The binder covers a surface on a SinR family protein from Pseudomonas, made up of an exposed strand edge and the helices beside it. In the starting design, a 93-residue minibinder, a short strand pairs with that edge while the first helix lies against the target's C-terminal helix. All structures and binding effects described here are computed, not measured.

Target sequence: MRLYQITYGGGKPQECPSLFERIKGYGTWCQAMDSTWIIVTQETAVQIRDNLRDVMDREDGLLVTRLHGEAAWKGLPTEVTQWLKT

Starting design, the initial running best: GNFQFGFNEDKLTSPEAILIALRPLVLTARGLLLDAKRSEESRRRYDQLLAVAREFEAAMAKKVAGDPDLKKRFDDGMAETKELLRRIEAKLN

The predicted pose of the binder on its target:
């Protein structure tokens, strides 16, 4: 099982509710910041990107990054920081 | 932001997947216990955690029932989560 950070870089700041609904389709997930989610899945970064881009505008950015434990943060709820330590 | 988290029970069909999903629940509870205080924000985070924990326990109950080792590990994690919830609630009152 792998831990991923998903970051949405849309040029339309409010209009991708289908993205969040798709992210909720993973086994476990959290919304760490407004445009940032953390998920746990057995899928690869490419599989995640392909699954999520289907509900995005062509101009929107998406970054899927596997997390390997090292992180630094400021101003996040401690729940998020515990997820980052997973 | 507004922290939210959850699970999709349709993806939690193996002992490994169930135990992996249990871990974020326990970790979320531990994190909130460190932050919790008498505030509307802490109450909201607690209410969500309680709801997710109840939903998770209900959704997994049949899936773990036939596997004694899995059930023991599941019950232990749920017991820890419930104890953490009790401690969080005490800080909110």
């Amino acid at each position: 099982m792998r831990l991923y950070q998903i970051t949405y870089g849309g040029g339309k700041p409010q209009e991708c509710p289908s993205l969040f609904e798709r992210i909720k389709g993973y086994g476990t997930w959290c919304q760490a910041m407004d445009s940032t989610w953390i998920i746990v899945t057995q899928e690869t970064a490419v599989q995640i990107r392909d699954n999520l881009r289907d509900v995005m505008d062509r101009e929107d950015g998406l970054l899927v990054t596997r997390l390997h434990g090292e992180a630094a943060w400021k101003g996040l709820p401690t729940e998020v920081t515990q997820w980052l330590k997973t | 932001g507004n922290f939210q988290f959850g699970f999709n029970e349709d993806k939690l069909t193996s002992p490994e997947a169930i135990l992996i999903a249990l871990r974020p629940l326990v970790l979320t509870a531990r994190g909130l216990l460190l932050d919790a205080k008498r505030s509307e924000e802490s109450r909201r985070r607690y209410d969500q955690l309680l709801a997710v924990a109840r939903e998770f326990e209900a959704a997994m109950a049949k899936k773990v029932a036939g596997d004694p080792d899995l059930k023991k590990r599941f019950d232990d994690g749920m017991a820890e989560t419930k104890e953490l919830l009790r401690r969080i609630e005490a800080k909110l009152n």

## Variant 1

Leu34→Glu, in the binder's first helix, leaves the prediction essentially unchanged. Both side chains rest against target Thr78, which suggests that glutamate's methylene groups can stand in for leucine. The starting design remains the running best.

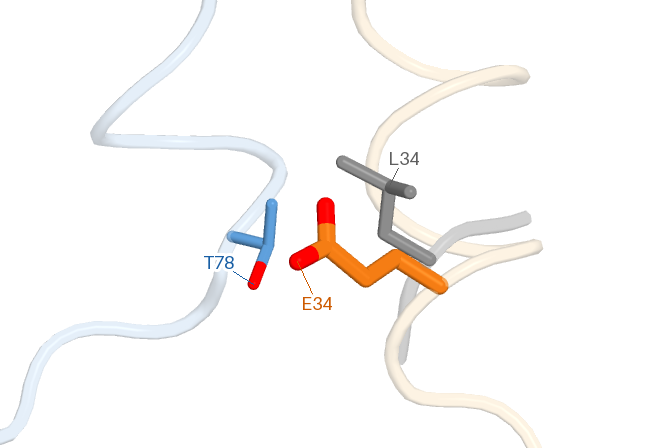
Leu34→Glu beside target Thr78, with the old side chain gray, the new one orange and target residues blue. Dashes in these pictures mark polar contacts in a single prediction; the text goes by what most predictions agree on, which may be fewer bonds.

## Variant 2

Asp35→Ser, in the same helix, comes out behind in the prediction and is dropped. Aspartate packs against target Thr78 and hydrogen-bonds to its side chain and backbone, despite the like charge of target Glu79 nearby. The shorter serine only grazes these residues, and binder Gln4 loses a hydrogen bond to target Gln31.

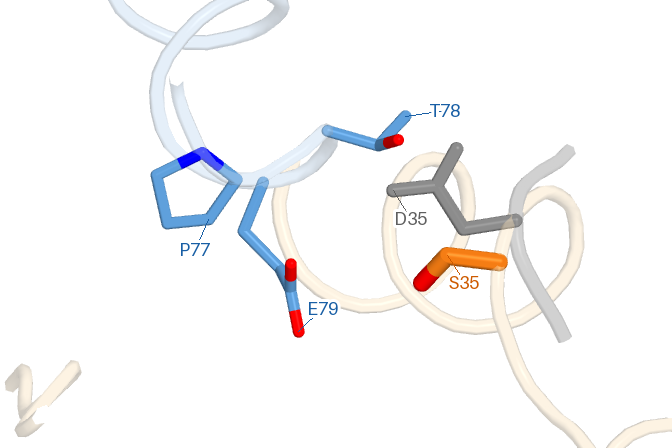
Asp35→Ser with target Pro77, Thr78 and Glu79.

## Variant 3

The calculation disfavors Asp35→Asn, which is set aside. Asparagine retains a hydrogen bond to target Thr78 but gives up the backbone bond and the packing; binder Gln4 again loses its bond. A carboxylate, well suited to accepting hydrogen bonds near the start of the target's helix, seems worth the repulsion from Glu79.

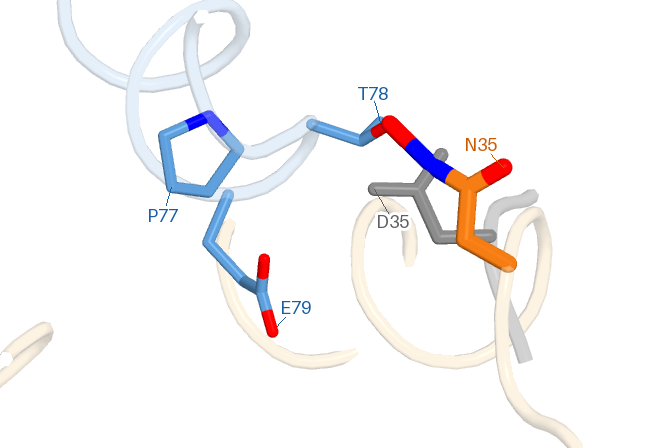
Asp35→Asn with target Pro77, Thr78 and Glu79.

## Variant 4

Leu32→Arg, also in the first helix, is predicted to destabilize the complex and is not kept. Arginine packs against target Glu79, as leucine does, and adds a salt bridge. However, binder Leu34 loses its contact with target Thr78, and Asp35 its bond to that residue's backbone. These losses may outweigh the ion pair and the packing gained elsewhere.

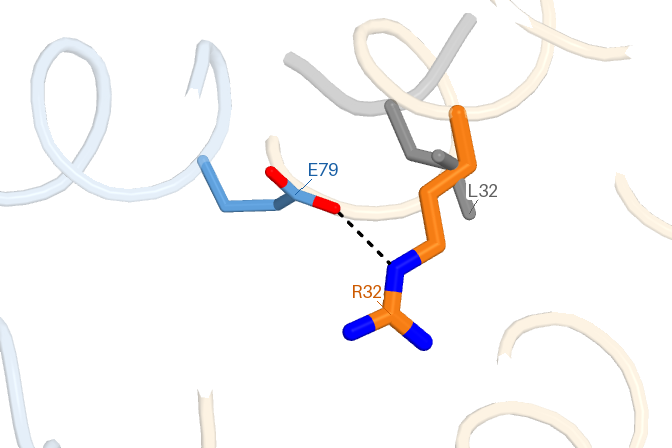
Leu32→Arg beside target Glu79.

## Variant 5

Val52→Thr, in the second helix, comes out behind in the prediction, so valine stays. Neither residue makes lasting contact with the target, and although binder Leu34 loses its packing on target Thr78, the contacts offer no clear explanation.

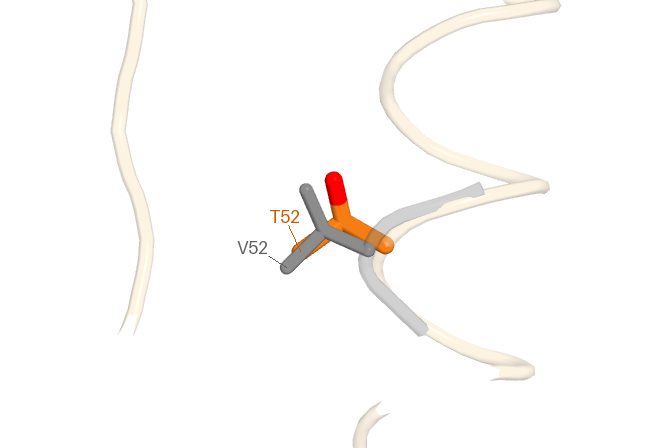
Val52→Thr, with no target residue near enough to draw.

## Variant 6

Leu12→Gln, in the loop after the binder's strand, and Arg45→Tyr, in the second helix, are together strongly disfavored by the calculation. Glutamine replaces packing on target Gly27 with a hydrogen bond to its backbone, while tyrosine forfeits arginine's salt bridge to target Glu79. The binder shifts, taking its Phe5 off target Trp83. Either substitution could be responsible, and neither is kept.

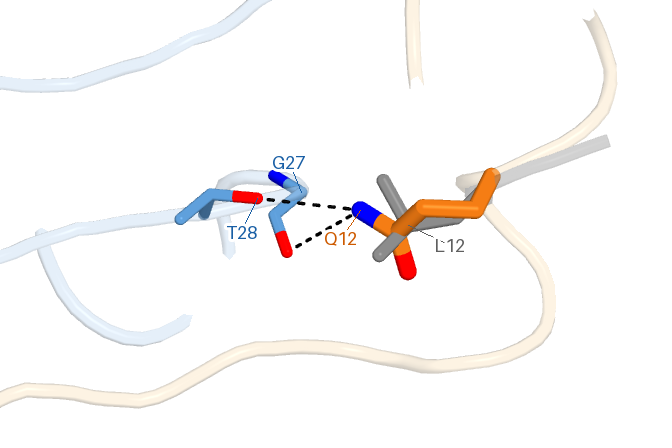
Leu12→Gln near target Gly27 and Thr28, with the old binder laid onto the new pose.

## Variant 7

With Lys11→Leu in that loop and Arg45→His, the design falls far behind in the prediction and is discarded. Lysine lies against target Gly27, which leucine only brushes, and histidine leaves target Glu79 without its salt bridge. The pose shifts, adding backbone hydrogen bonds but pulling binder Phe3 from target Cys30, Glu79 and Val80. Losing Arg45 is common to this variant and the previous one, which suggests, without proving, that it matters.

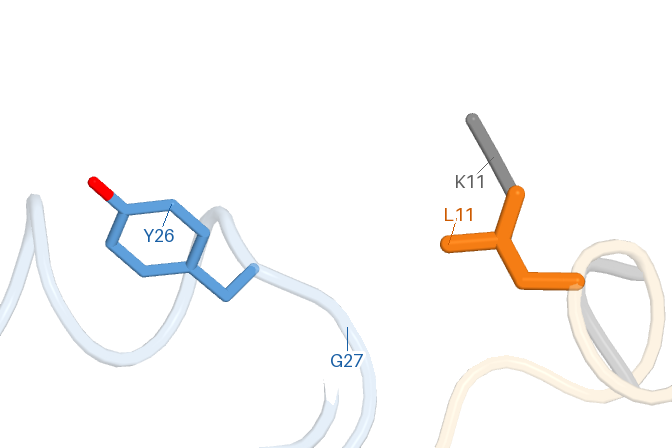
Lys11→Leu near target Tyr26 and Gly27, with the old binder laid onto the new pose.

## Variant 8

Gln4→Leu, just before the strand, and Ala21→Arg, in the first helix, are predicted to destabilize the complex greatly and are dropped. No reliable pose emerges. In the running best, Gln4 packs on target Phe20 and Trp29 and bonds to Gln31 through both backbone and side chain, while Ala21 skims target Thr28. Leucine lacks the side-chain amide, and arginine may be too large.

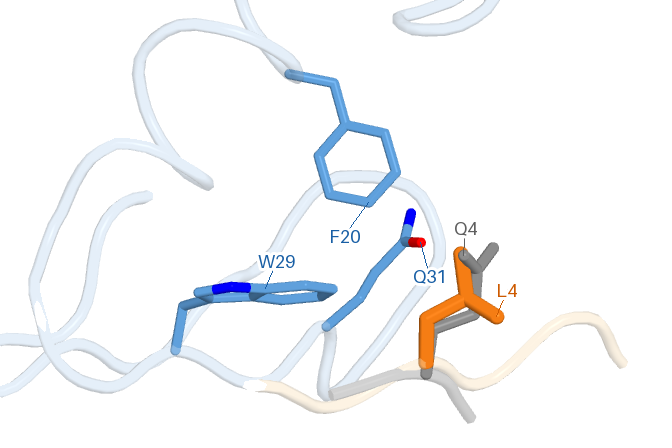
Gln4→Leu with target Phe20, Trp29 and Gln31.

## Variant 9

The calculation strongly disfavors Phe7→Lys, in the strand, combined with Pro24→Leu, in the first helix. Phe7 originally grazes the target from Tyr26 to Trp29, and Pro24 rests on target Trp83. The variant cannot be placed with confidence, so its contacts cannot apportion the effect, and neither substitution is retained.

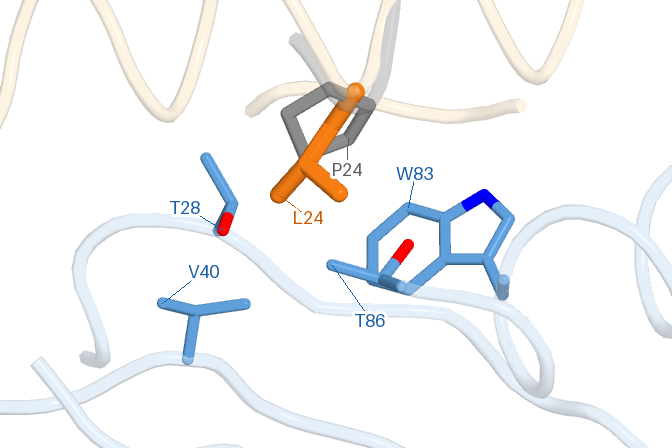
Pro24→Leu, laid onto the earlier design's pose, with target Thr28, Val40, Trp83 and Thr86.

## Variant 10

Pro24→Trp alone comes out ahead in the prediction and becomes the running best. The indole keeps proline's contact with target Trp83 and extends to Leu3, Thr28 and Val40, while binder Phe7 settles against target Thr28. Covering this largely nonpolar patch probably helps, as may removing a proline from the helix.

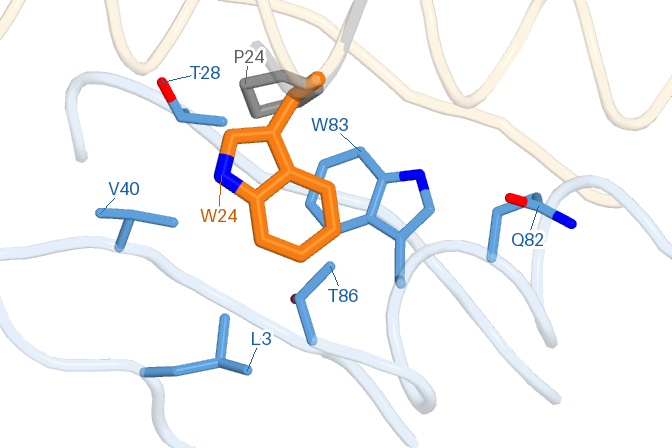
Pro24→Trp with target Leu3, Thr28, Val40, Gln82, Trp83 and Thr86.

## Variant 11

Gly6→Phe, in the strand, together with Gly31→Tyr, in the first helix, lands far behind in the prediction and is not adopted. Phenylalanine keeps glycine's backbone pairing with target Trp29 and packs on it and Gly27, but the binder takes a different pose. Whereas Gly31 grazes target Thr78, Glu79 and Gln82, tyrosine bonds to target Gln5 and packs on Ala32 and Met33. The original arrangement may lack room for one or both rings.

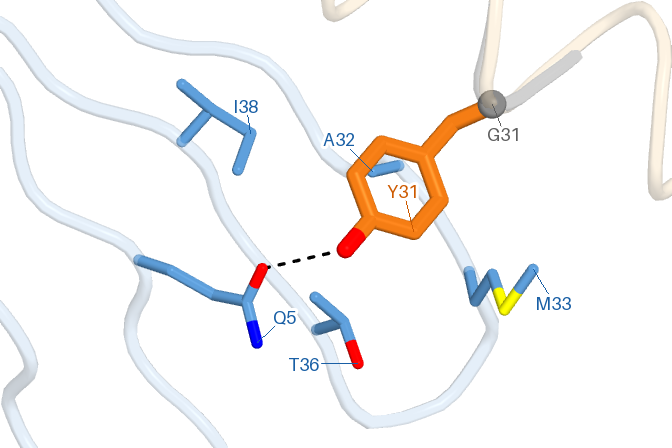
Gly31→Tyr near target Gln5, Ala32, Met33, Thr36 and Ile38, with the old binder laid onto the new pose.

## Variant 12

Ile20→Val and Leu34→Glu, both in the first helix, are favored by the calculation and join Trp24 in the running best. The residues still pack on target Met1 and Thr78, respectively, so the contacts do not explain the gain. Glu34's earlier neutrality hints at a role for valine, but that comparison predates Trp24.

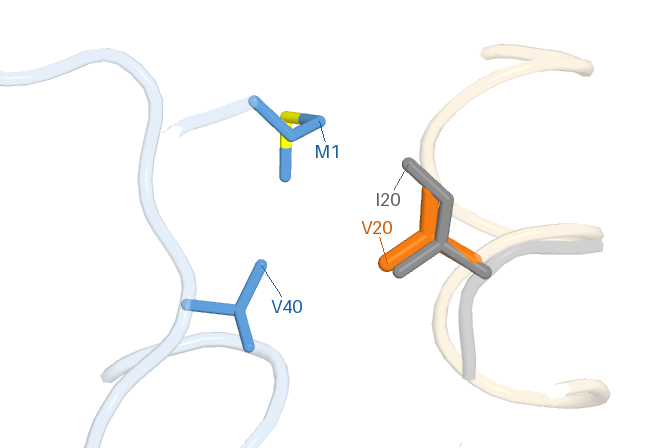
Ile20→Val with target Met1 and Val40.

## Variant 13

Pairing Gly6→Phe with Val20→Phe is predicted to destabilize the complex severely, and the running best stands. Gly6 normally pairs with target Trp29 and Val20 touches target Met1; with both enlarged, no dependable pose is found. Crowding is plausible, though Phe6 is again not tested alone.

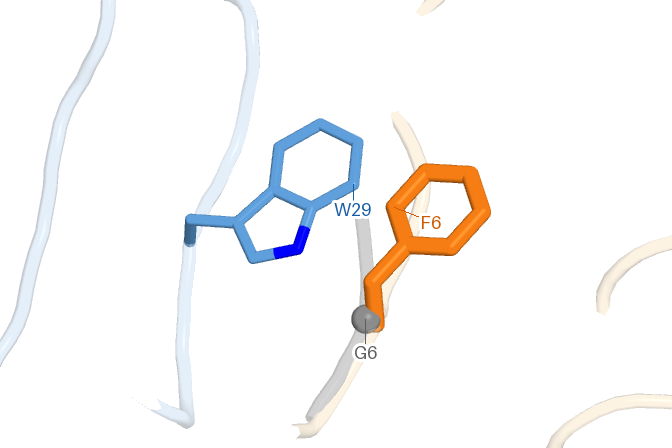
Gly6→Phe beside target Trp29.

## Variant 14

Arg23→Gln with Trp24→Asn, neighbors in the first helix, comes out ahead in the prediction, and both are carried forward. Position 23 has no persistent target contact immediately before or after. Asparagine gives up tryptophan's packing on target Leu3, Thr28 and Val40, but stays against Trp83 and hydrogen-bonds to Thr28. Binder Ala17, Val20 and Leu27 gain packing on target Met1, Val40 and Gln82, respectively, while binder Phe7 loses its packing and Gly6 a hydrogen bond. The smaller residue may let the helix sit closer, although the two substitutions cannot be separated.

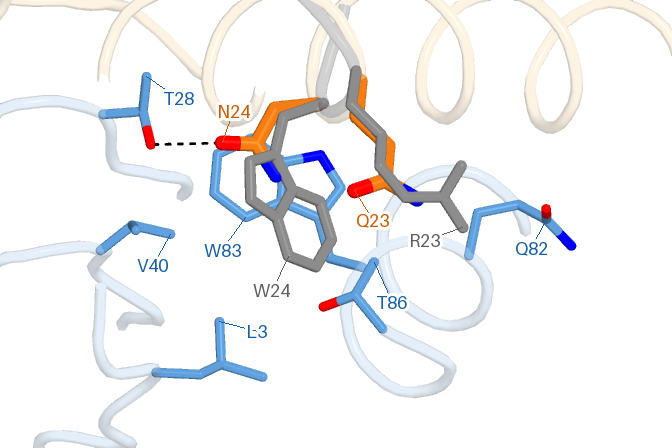
Trp24→Asn and Arg23→Gln with target Leu3, Thr28, Val40, Gln82, Trp83 and Thr86.

## Variant 15

Phe3→Trp, in the N-terminal loop, plus Leu32→Lys is heavily disfavored by the calculation and discarded. Phenylalanine nestles against target Cys30, Glu79 and Val80, whereas the larger indole makes only glancing contacts. Lysine keeps leucine's packing on Glu79 and adds a salt bridge, but binder Gln4, Phe5 and Val20 lose packing on target Phe20, Cys30 and Val40. As with Arg32, an added ion pair accompanies losses elsewhere.

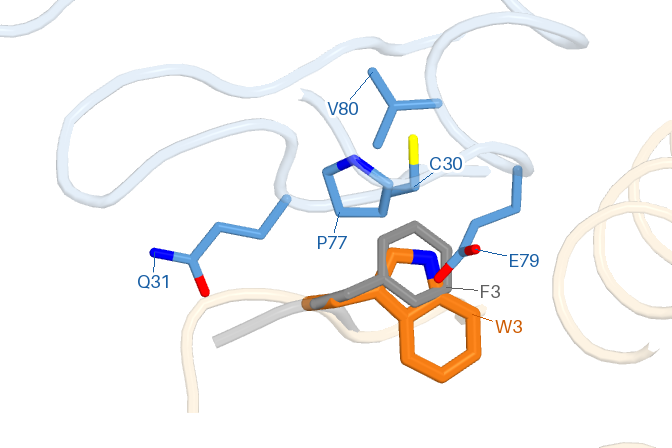
Phe3→Trp with target Cys30, Gln31, Pro77, Glu79 and Val80.

## Variant 16

Ala17→Ile and Asp35→Asn, both in the first helix, put the design far behind in the prediction and are dropped. No credible pose results. Asn35, already disfavored alone, presumably weakens the hydrogen bonding to target Thr78, and isoleucine may crowd target Met1, where alanine packs.

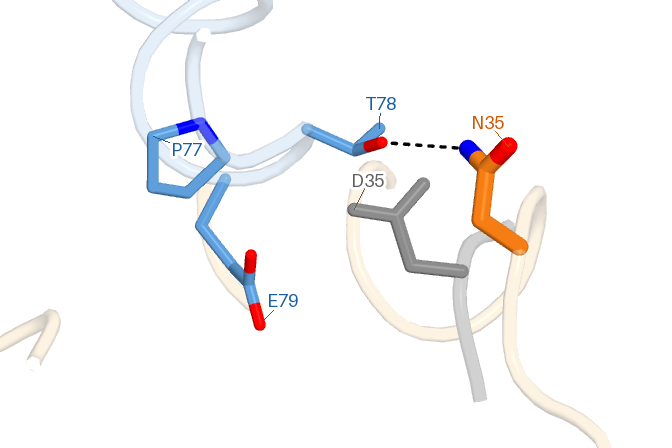
Asp35→Asn with target Pro77, Thr78 and Glu79.

## What the target wants

The best design overall is variant 14, which carries Ile20→Val, Arg23→Gln, Pro24→Asn and Leu34→Glu. It comes out far ahead of the start in the prediction, with a confidently modelled interface.

Final design: GNFQFGFNEDKLTSPEAILVALQNLVLTARGLLEDAKRSEESRRRYDQLLAVAREFEAAMAKKVAGDPDLKKRFDDGMAETKELLRRIEAKLN

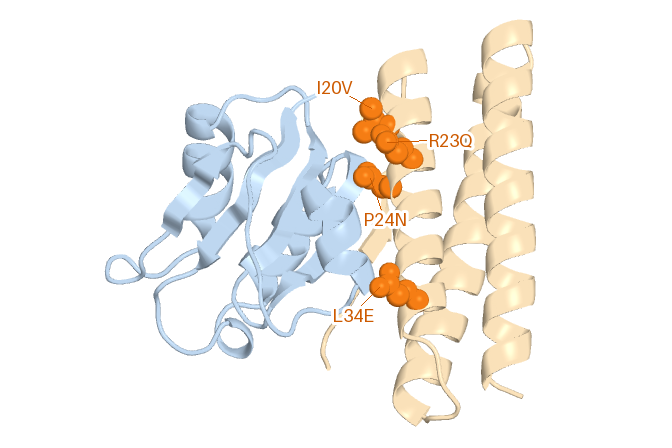
The final complex, with the target pale blue, the binder pale orange and side chains that differ from the start as orange spheres.

The predictions favor a binder that pairs its backbone with target Gly27, Trp29 and Gln31, through Asn8, Gly6 and Gln4. Phenylalanines at binder positions 3 and 5 cover target Cys30, Val80 and Trp83. Along the first helix, the favored design has small nonpolar residues at 17 and 20 against target Met1. At 24, tryptophan's broad packing is favored over proline, and asparagine's hydrogen bond to target Thr28, in company with Gln23, fares better still. Target Thr78 is best served by aspartate at 35, with leucine or glutamate at 34, and target Glu79 by leucine at 32 and a salt bridge from Arg45.

The calculations argue against serine or asparagine at 35, a positive charge at 32 and threonine at 52. They also caution against replacing Gln4 or Arg45 and against extra bulk at 3, 6, 17, 20, 21 or 31, although that evidence comes only from paired substitutions.